Editing a minibinder against a Dabb family protein

The target is a Dabb family protein from Bacteroidota: MSKRILIVILCILSYSCSTTTKPETPVQTPKLQHVVLIQYKDSVTSEEFKAIAQGAQTLKEIEGVHNLQYTTNVSPEGLNKGYTHSLTLYFENETDRDEVYLPHPIHQAFVKLFVPFTSDVLVYDYWEE

The minibinder starts as: QMTPEEAYELAKRLYEEGREEEMEAILAKMSLEELRQLKEIAIRRGNPPLKMIFKIFVAGKIV

Structure prediction before any mutation:
């Protein structure tokens, strides 16, 4: 008997027989935070920064992208190590990052737009607890 | 399956011949590790246009 069939049967029996049991499969997992720190070439113009910022906002249209922010680094005392900008967002899970976001035509177009202006990019993904 | 050096020489030939769409179709099928190897080869051989192209495809897998 498949595990799917067993799980379905068990869930049905739980609802029939209990007033206090939680669903067997929790639907919530920690959010997957996606942090991109960006160092741009010195030659980038204000018009190019504006175009990049507009391109970054299009990522909001991708299913599974949450809390998208493209912002400047406001850390004091020159501690930014040249990473003047950030792109941050979160996913519900790895599937949304790996199978929806990364291959999405909107994401691929944004990468093609902004990468030529960069001198370095740092990507740091972590699970929010 | 091509070695990294064979893939690099194919990409370089397609780029030089102006066959960029064919080159990009090949790169789109490559893994992140294969694309990183191509970028390293472009750095070692001093090919800035190909380095940028491979940098873009690498970023498309991780950014």

Every structure and outcome here is a computed view of the interface, not a laboratory measurement.

Round 1 changes Glu24 to Phe and Val63 to Ile. Glu24, in the binder's second helix, forms a salt bridge with target Lys112. Val63, its C-terminal residue, rests against target Val36 and Phe114 and hydrogen-bonds through its backbone to target His34 and Tyr101. Introduce the pair and what you get is a decline in predicted binding. Ile63 adds target Val121, but Phe24 finds no stable partner and binder Lys55 loses its hydrogen bonds to target Thr118. The polar losses probably outweigh the extra packing.

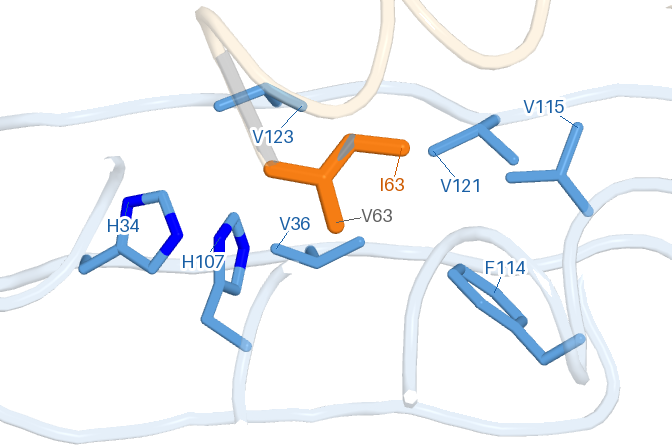
Val63 to Ile, with the old side chain gray, the new one orange, and target residues including Val36, Phe114 and Val121 blue. In every panel, a dashed line is a polar contact in that particular model; a bond that most other predictions lack is treated as absent in the text.

Round 2 changes Glu24 to Ile and Lys55 to Ile. Glu24 pairs with target Lys112, while Lys55, in the fourth helix, lies against target Val115 and hydrogen-bonds to Thr118. This variant is predicted to bind much worse. It cannot be placed reliably on the target, perhaps because isoleucine can replace neither polar interaction.

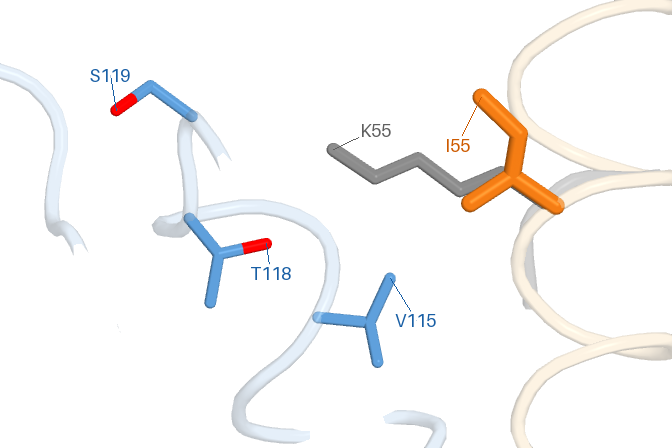
Lys55 to Ile, beside target Val115, Thr118 and Ser119.

In round 3, consider Lys55 to Leu, at the contact with target Val115 and Thr118, and Lys61 to His, where the binder only grazes target Leu102. Relative to the parent sequence, still the starting design, computed affinity is lowered. Leu55 keeps the packing but loses the hydrogen bonds, and His61 stays peripheral, which suggests that position 55 needs a polar tip.

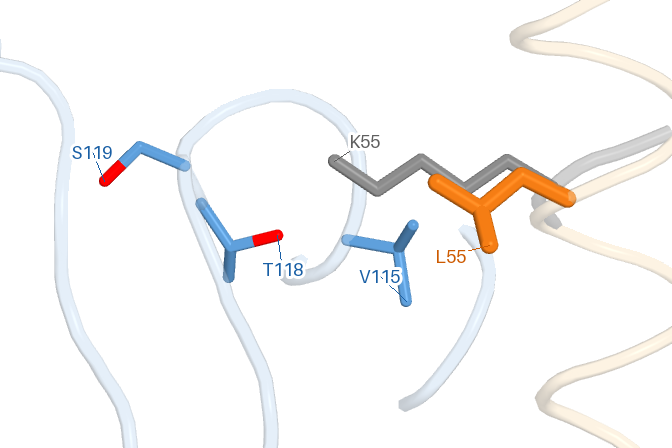
Lys55 to Leu, beside target Val115, Thr118 and Ser119.

Round 4 changes Glu24, the partner of target Lys112, to Ala, and Ile62, which brushes target His34, Leu102 and Val123, to Gln. Should these edits be adopted, the target is expected to be held more weakly. Gln62 makes the same glancing contacts and Ala24 makes no lasting ones, so the missing salt bridge is the likelier cause.

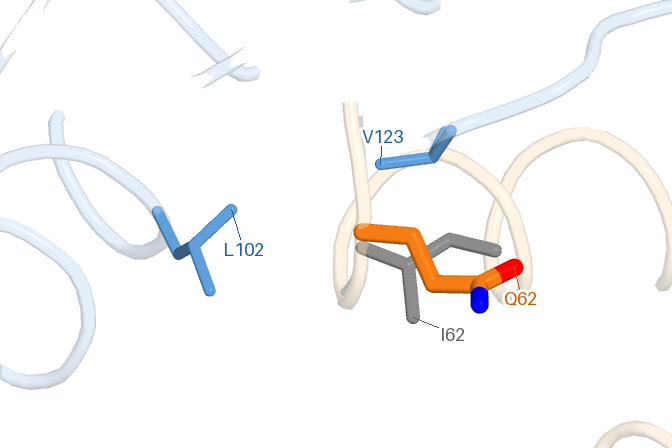
Ile62 to Gln, near target Leu102 and Val123.

Round 5 changes Ile56 to Leu and Val63 to Thr. Ile56 sits in the fourth helix against target Lys112 and Val115, and Val63 against target Val36 and Phe114. In this variant, the binder's modelled hold is far weaker. No dependable pose emerges. A hydroxyl among nonpolar neighbours could be costly, as could the altered branching at 56.

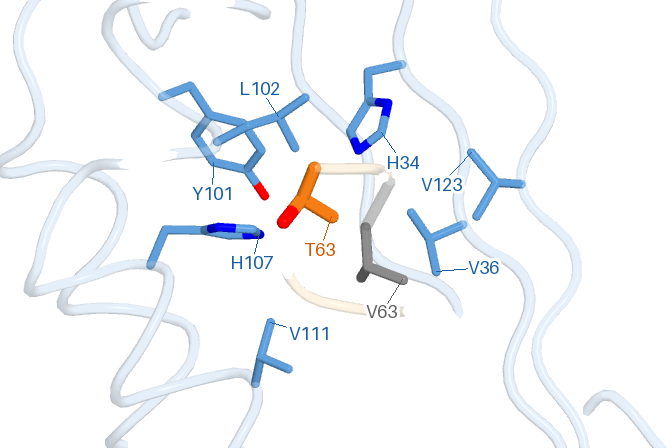
Val63 to Thr, with the variant laid onto the earlier design's pose, near target His34, Val36 and Tyr101.

Round 6 changes Lys55 to Gln and Ile56 to Phe, neighbours that between them touch target Lys112, Val115 and Thr118. Carrying both, the binder forms a predicted interaction far weaker than that of the parent sequence. Its placement is uncertain, so I can only suggest that the ring is too bulky or the glutamine too short.

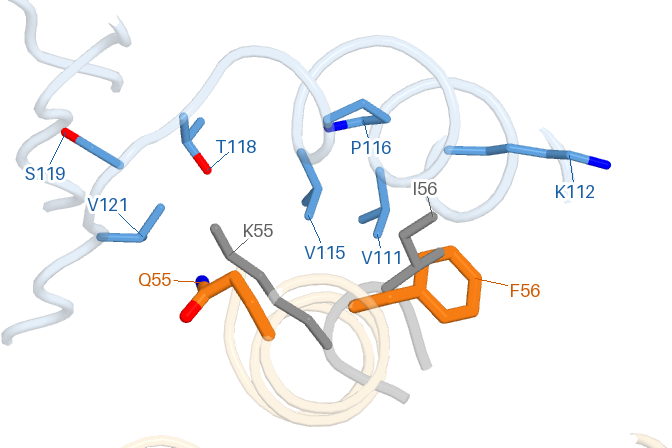
Ile56 to Phe and Lys55 to Gln, near target Lys112, Val115 and Thr118.

Round 7 changes Ala28 to Leu and Ala59 to Leu. Ala28, in the second helix, has no regular partner, and Ala59, in the fourth, just reaches target His107, Val111 and Val115. Introduce both leucines and you get an improvement in predicted binding. Leu28 meets target Gln108, Leu59 lies against target Val115 and Val121, and binder Ile56 picks up target Val111. The larger side chains probably fill empty space, though neither can be credited alone. Both edits enter the parent sequence.

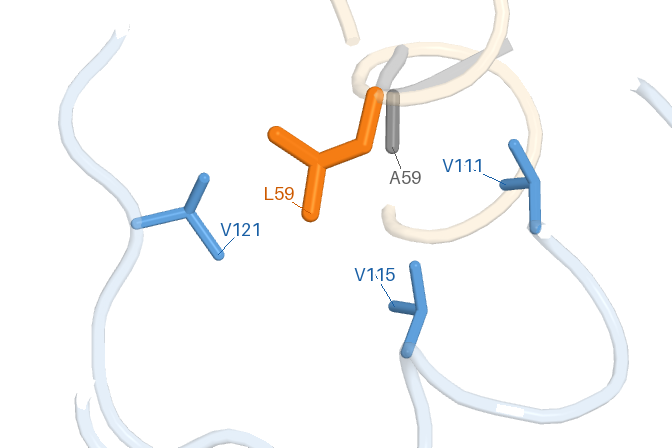
Ala59 to Leu, among target Val111, Val115 and Val121.

Round 8 changes Lys55, with its contacts to target Val115 and Thr118, to Arg. So here is the prediction for this variant: it binds better. Arg55 keeps those contacts and adds a hydrogen bond to the backbone of target Val115, plausibly because its guanidinium group can donate to carbonyls over a wider span. The edit is carried forward.

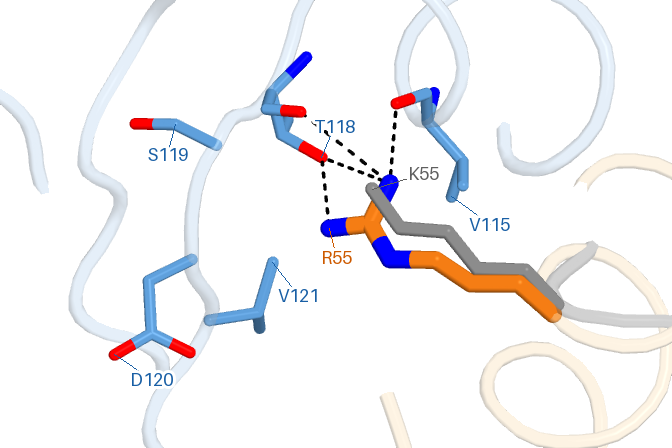
Lys55 to Arg, beside target Val115, Thr118 and Asp120.

In round 9, consider Leu28 to Gly and Val63 to Trp. Leu28 touches target Gln108, and Val63 now touches target Val36, Phe114 and Val123. Relative to the parent sequence, predicted affinity is sharply lowered. There is no trustworthy pose to inspect, but tryptophan may overfill the valine's site, and glycine both removes a side chain and tends to loosen a helix.

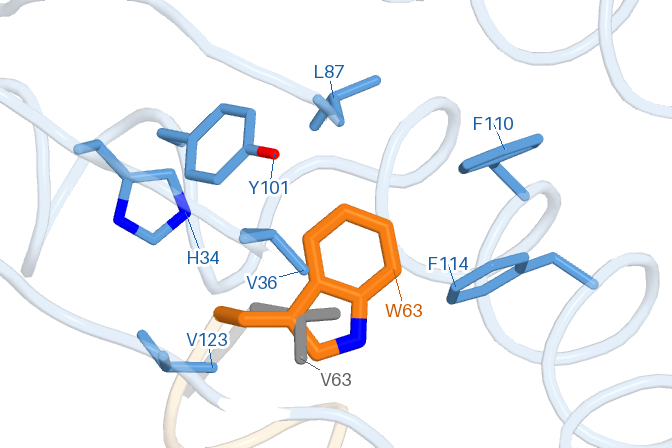
Val63 to Trp, among target His34, Val36, Tyr101 and Phe114.

Round 10 changes Met52 to Glu and Val63 to Ile. Met52, in the fourth helix, covers target Pro116, while Val63 occupies the site by target Val36 and Phe114. With these adopted, the target is expected to be held much more weakly. Glu52 only skims target Val115 and Pro116, binder Arg55 stops packing against Val115, and Ile63 trades target Val123 for Val121. A carboxylate probably suits this nonpolar patch poorly, although Ile63 may share the blame.

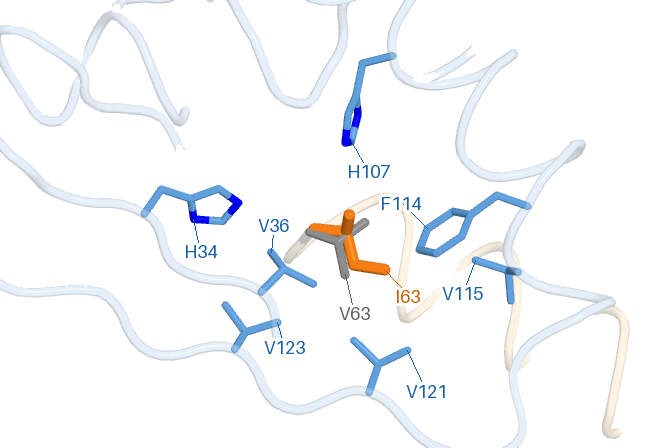
Val63 to Ile, near target Val36, Phe114, Val121 and Val123.

Round 11 changes Arg55 to Lys and Leu59 to Ala. Arg55 bonds to target Val115 and Thr118, and Leu59 covers target Val115 and Val121. In this variant, the computed hold is weaker. Lys55 retains its packing but hydrogen-bonds only to the backbone of target Thr118, and Ala59 hardly reaches the surface. That fits the proposed value of both longer side chains.

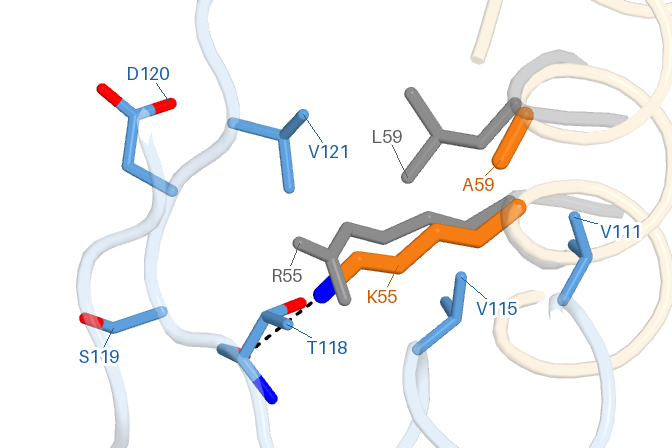
Arg55 to Lys and Leu59 to Ala, near target Val115, Thr118 and Val121.

Round 12 changes Arg55 to Ser and Ile56 to Tyr. Arg55 engages target Val115 and Thr118, and Ile56 nestles among target Val111, Lys112 and Val115. Carrying these edits, the binder forms a modelled interaction much weaker than that of the parent sequence. It finds no convincing position. Serine is probably too short for arginine's bonds, and tyrosine may crowd the target helix.

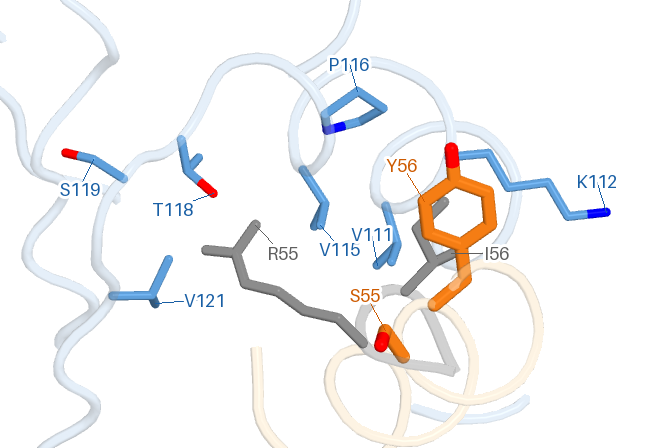
Ile56 to Tyr and Arg55 to Ser, near target Val111, Lys112, Val115 and Thr118.

Round 13 changes Thr3, a loop residue near the binder's N-terminus with no persistent target contact, to Ser. Introduce it and you get essentially no shift in predicted binding. Ser3 is likewise away from the interface, and the parent sequence keeps threonine.

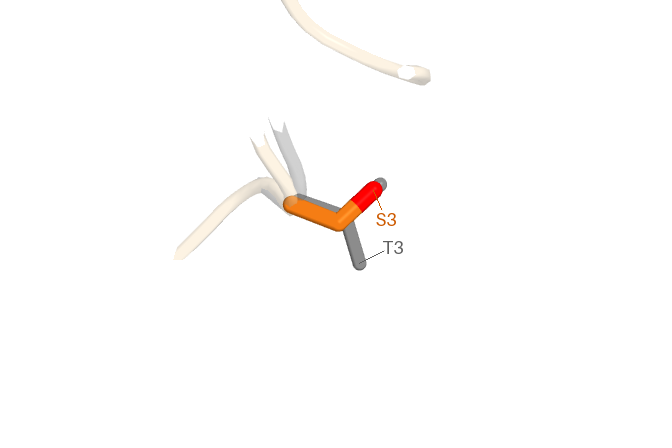
Thr3 to Ser, with no target residue close enough to be drawn.

Round 14 changes Ile62 to Leu and Val63 to Ser. Both old residues lean on target Val123, and Val63 also on target Val36 and Phe114. This variant is predicted to bind far worse. Leu62 makes only glancing contacts, while Ser63 gains a backbone hydrogen bond to target His107 but loses Phe114 and Val123. The new bond apparently cannot repay the lost nonpolar packing.

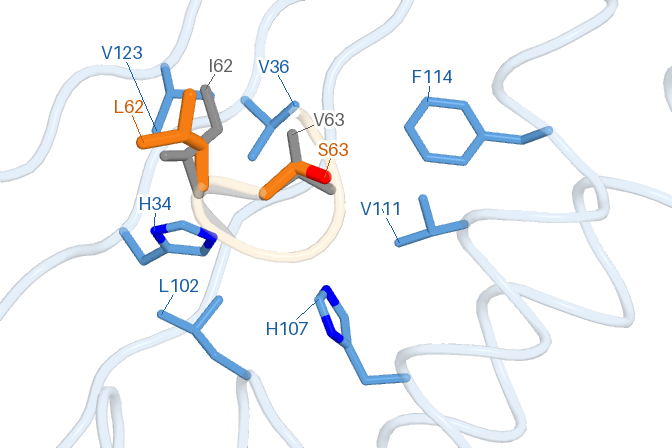
Val63 to Ser and Ile62 to Leu, near target Val36, His107, Phe114 and Val123.

In round 15, consider Glu24 to Asp and Gly60 to Ile. Glu24 pairs with target Lys112, and Gly60, in the fourth helix, scarcely meets target Leu102, His107 and Val111. Relative to the parent sequence, computed affinity is raised. Asp24 preserves the salt bridge, Ile60 settles against target Gln108 and Val111, and binder Val63 also gains Val111. Filling the gap over the glycine is an attractive explanation, but the edits are not tested separately. Both are carried forward.

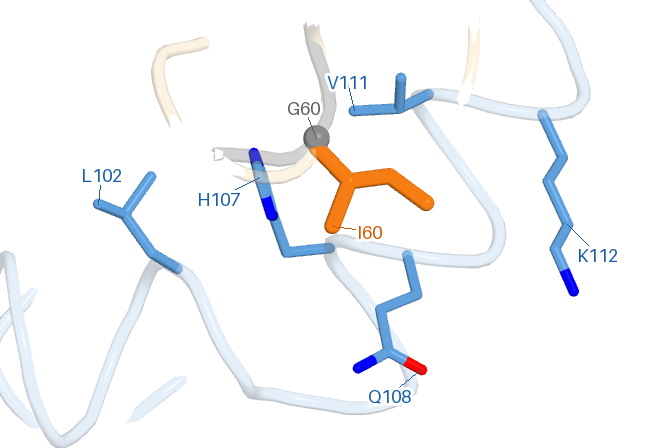
Gly60 to Ile, beside target His107, Gln108 and Val111.

Round 16 changes Ile60 to Leu and Val63 to Thr. Ile60 touches target Gln108 and Val111, and Val63 target Val36, Val111 and Phe114. Should the pair be adopted, the target is predicted to be held far more weakly. As in round 5, which also has Thr63, no reliable pose appears. That casts suspicion on the threonine, though each time an Ile to Leu edit accompanies it.

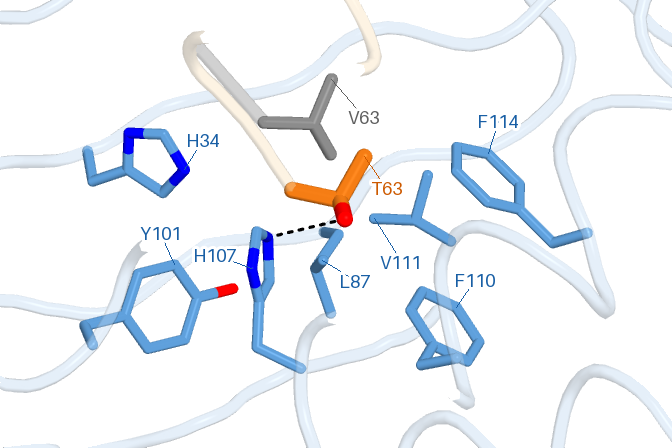
Val63 to Thr, among target His34, Tyr101, Val111 and Phe114.

Round 17 changes Ile60, seated on target Gln108 and Val111, to Phe. In this variant, the binder's modelled hold is much weaker. Phe60 keeps both contacts and adds target Lys112, but binder Leu28 leaves target Gln108, binder Met52 leaves target Pro116, and binder Arg55 loses its bond to the target's Val115 backbone. The ring seems to lever the rest of the interface out of place.

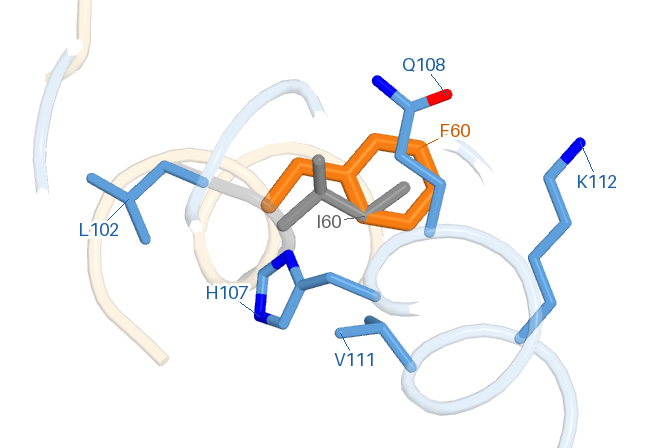
Ile60 to Phe, beside target Gln108, Val111 and Lys112.

Round 18 changes Ile56, now against target Lys112, Val115 and Pro116, to Ala. Carrying this edit, the binder forms a predicted interaction far weaker than that of the parent sequence. Ala56 reaches only target Val115, although binder Ile60 picks up target Lys112. The small side chain probably leaves a hollow in the middle of the interface.

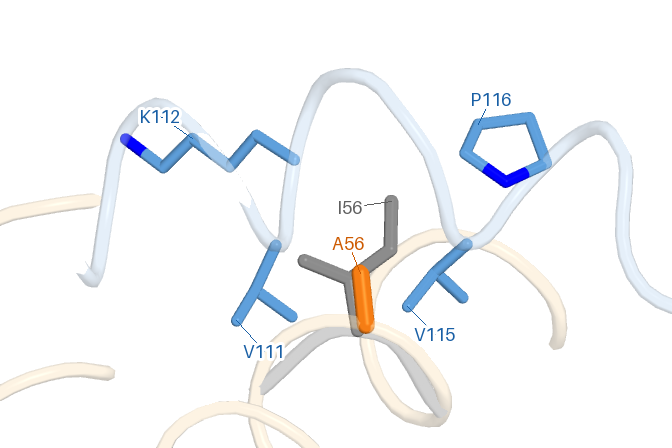
Ile56 to Ala, among target Val111, Lys112, Val115 and Pro116.

Round 19 changes Ile56 to Leu and Phe57 to Ile. Both old residues press on target Lys112, and Ile56 also on target Val115 and Pro116. Introduce the pair and what you get is a steep decline in predicted binding. Leu56 swaps target Pro116 for Val111, Ile57 has no stable contact, and binder Ile60 gains target Lys112. Binder Leu28, Met52 and Arg55 lose their packing on target Gln108, Pro116 and Val115, respectively. Shape, and not just hydrophobicity, seems to set how the helix sits.

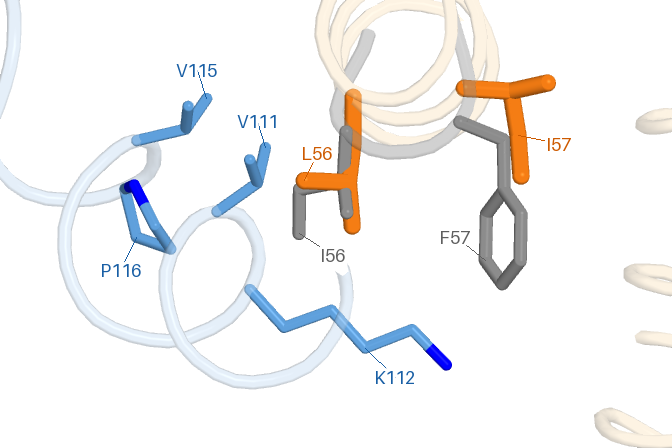
Ile56 to Leu and Phe57 to Ile, near target Val111, Lys112, Val115 and Pro116.

The best design is that of round 15, which carries Glu24 to Asp, Ala28 to Leu, Lys55 to Arg, Ala59 to Leu and Gly60 to Ile. It is predicted to bind far better than the start, with a confidently modelled interface.

Its sequence is: QMTPEEAYELAKRLYEEGREEEMDAILLKMSLEELRQLKEIAIRRGNPPLKMIFRIFVLIKIV

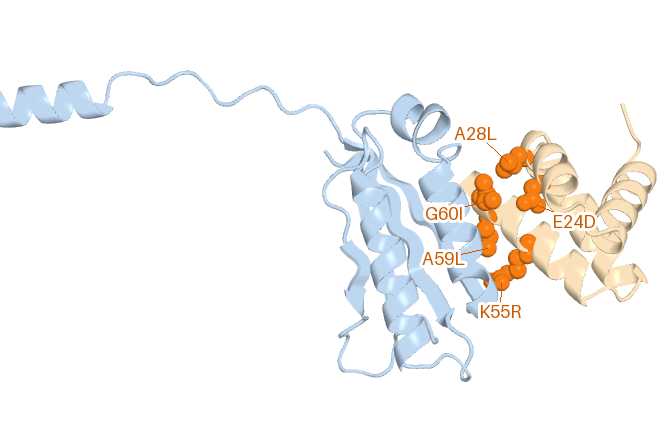
The whole final complex, with the target pale blue, the binder pale orange, and side chains that differ from the start as orange spheres.

Against this target, the predictions favor a closely fitted nonpolar helix face with polar anchors beside it. Binder Ile56 covers target Lys112, Val115 and Pro116, Leu59 covers target Val115 and Val121, and Ile60 covers target Gln108 and Val111. Around them, binder Met52, Phe57 and Leu28 lie against target Pro116, Lys112 and Gln108, respectively. The preferred anchors are an arginine at 55, bonding to target Val115 and Thr118, and an acidic residue at 24, facing target Lys112. At the binder's end, a compact valine at 63 fits against target Val36, Val111 and Phe114 while its backbone bonds to target His34 and Tyr101.

The clearest things to avoid, each a large predicted loss on its own, are shrinking binder position 56 to alanine and enlarging 60 to phenylalanine. On the less direct evidence of paired edits, the predictions also disfavor removing the charge at 24 or 55, putting an acid at 52, placing leucine or an aromatic ring at 56, and making 63 either polar or larger than valine.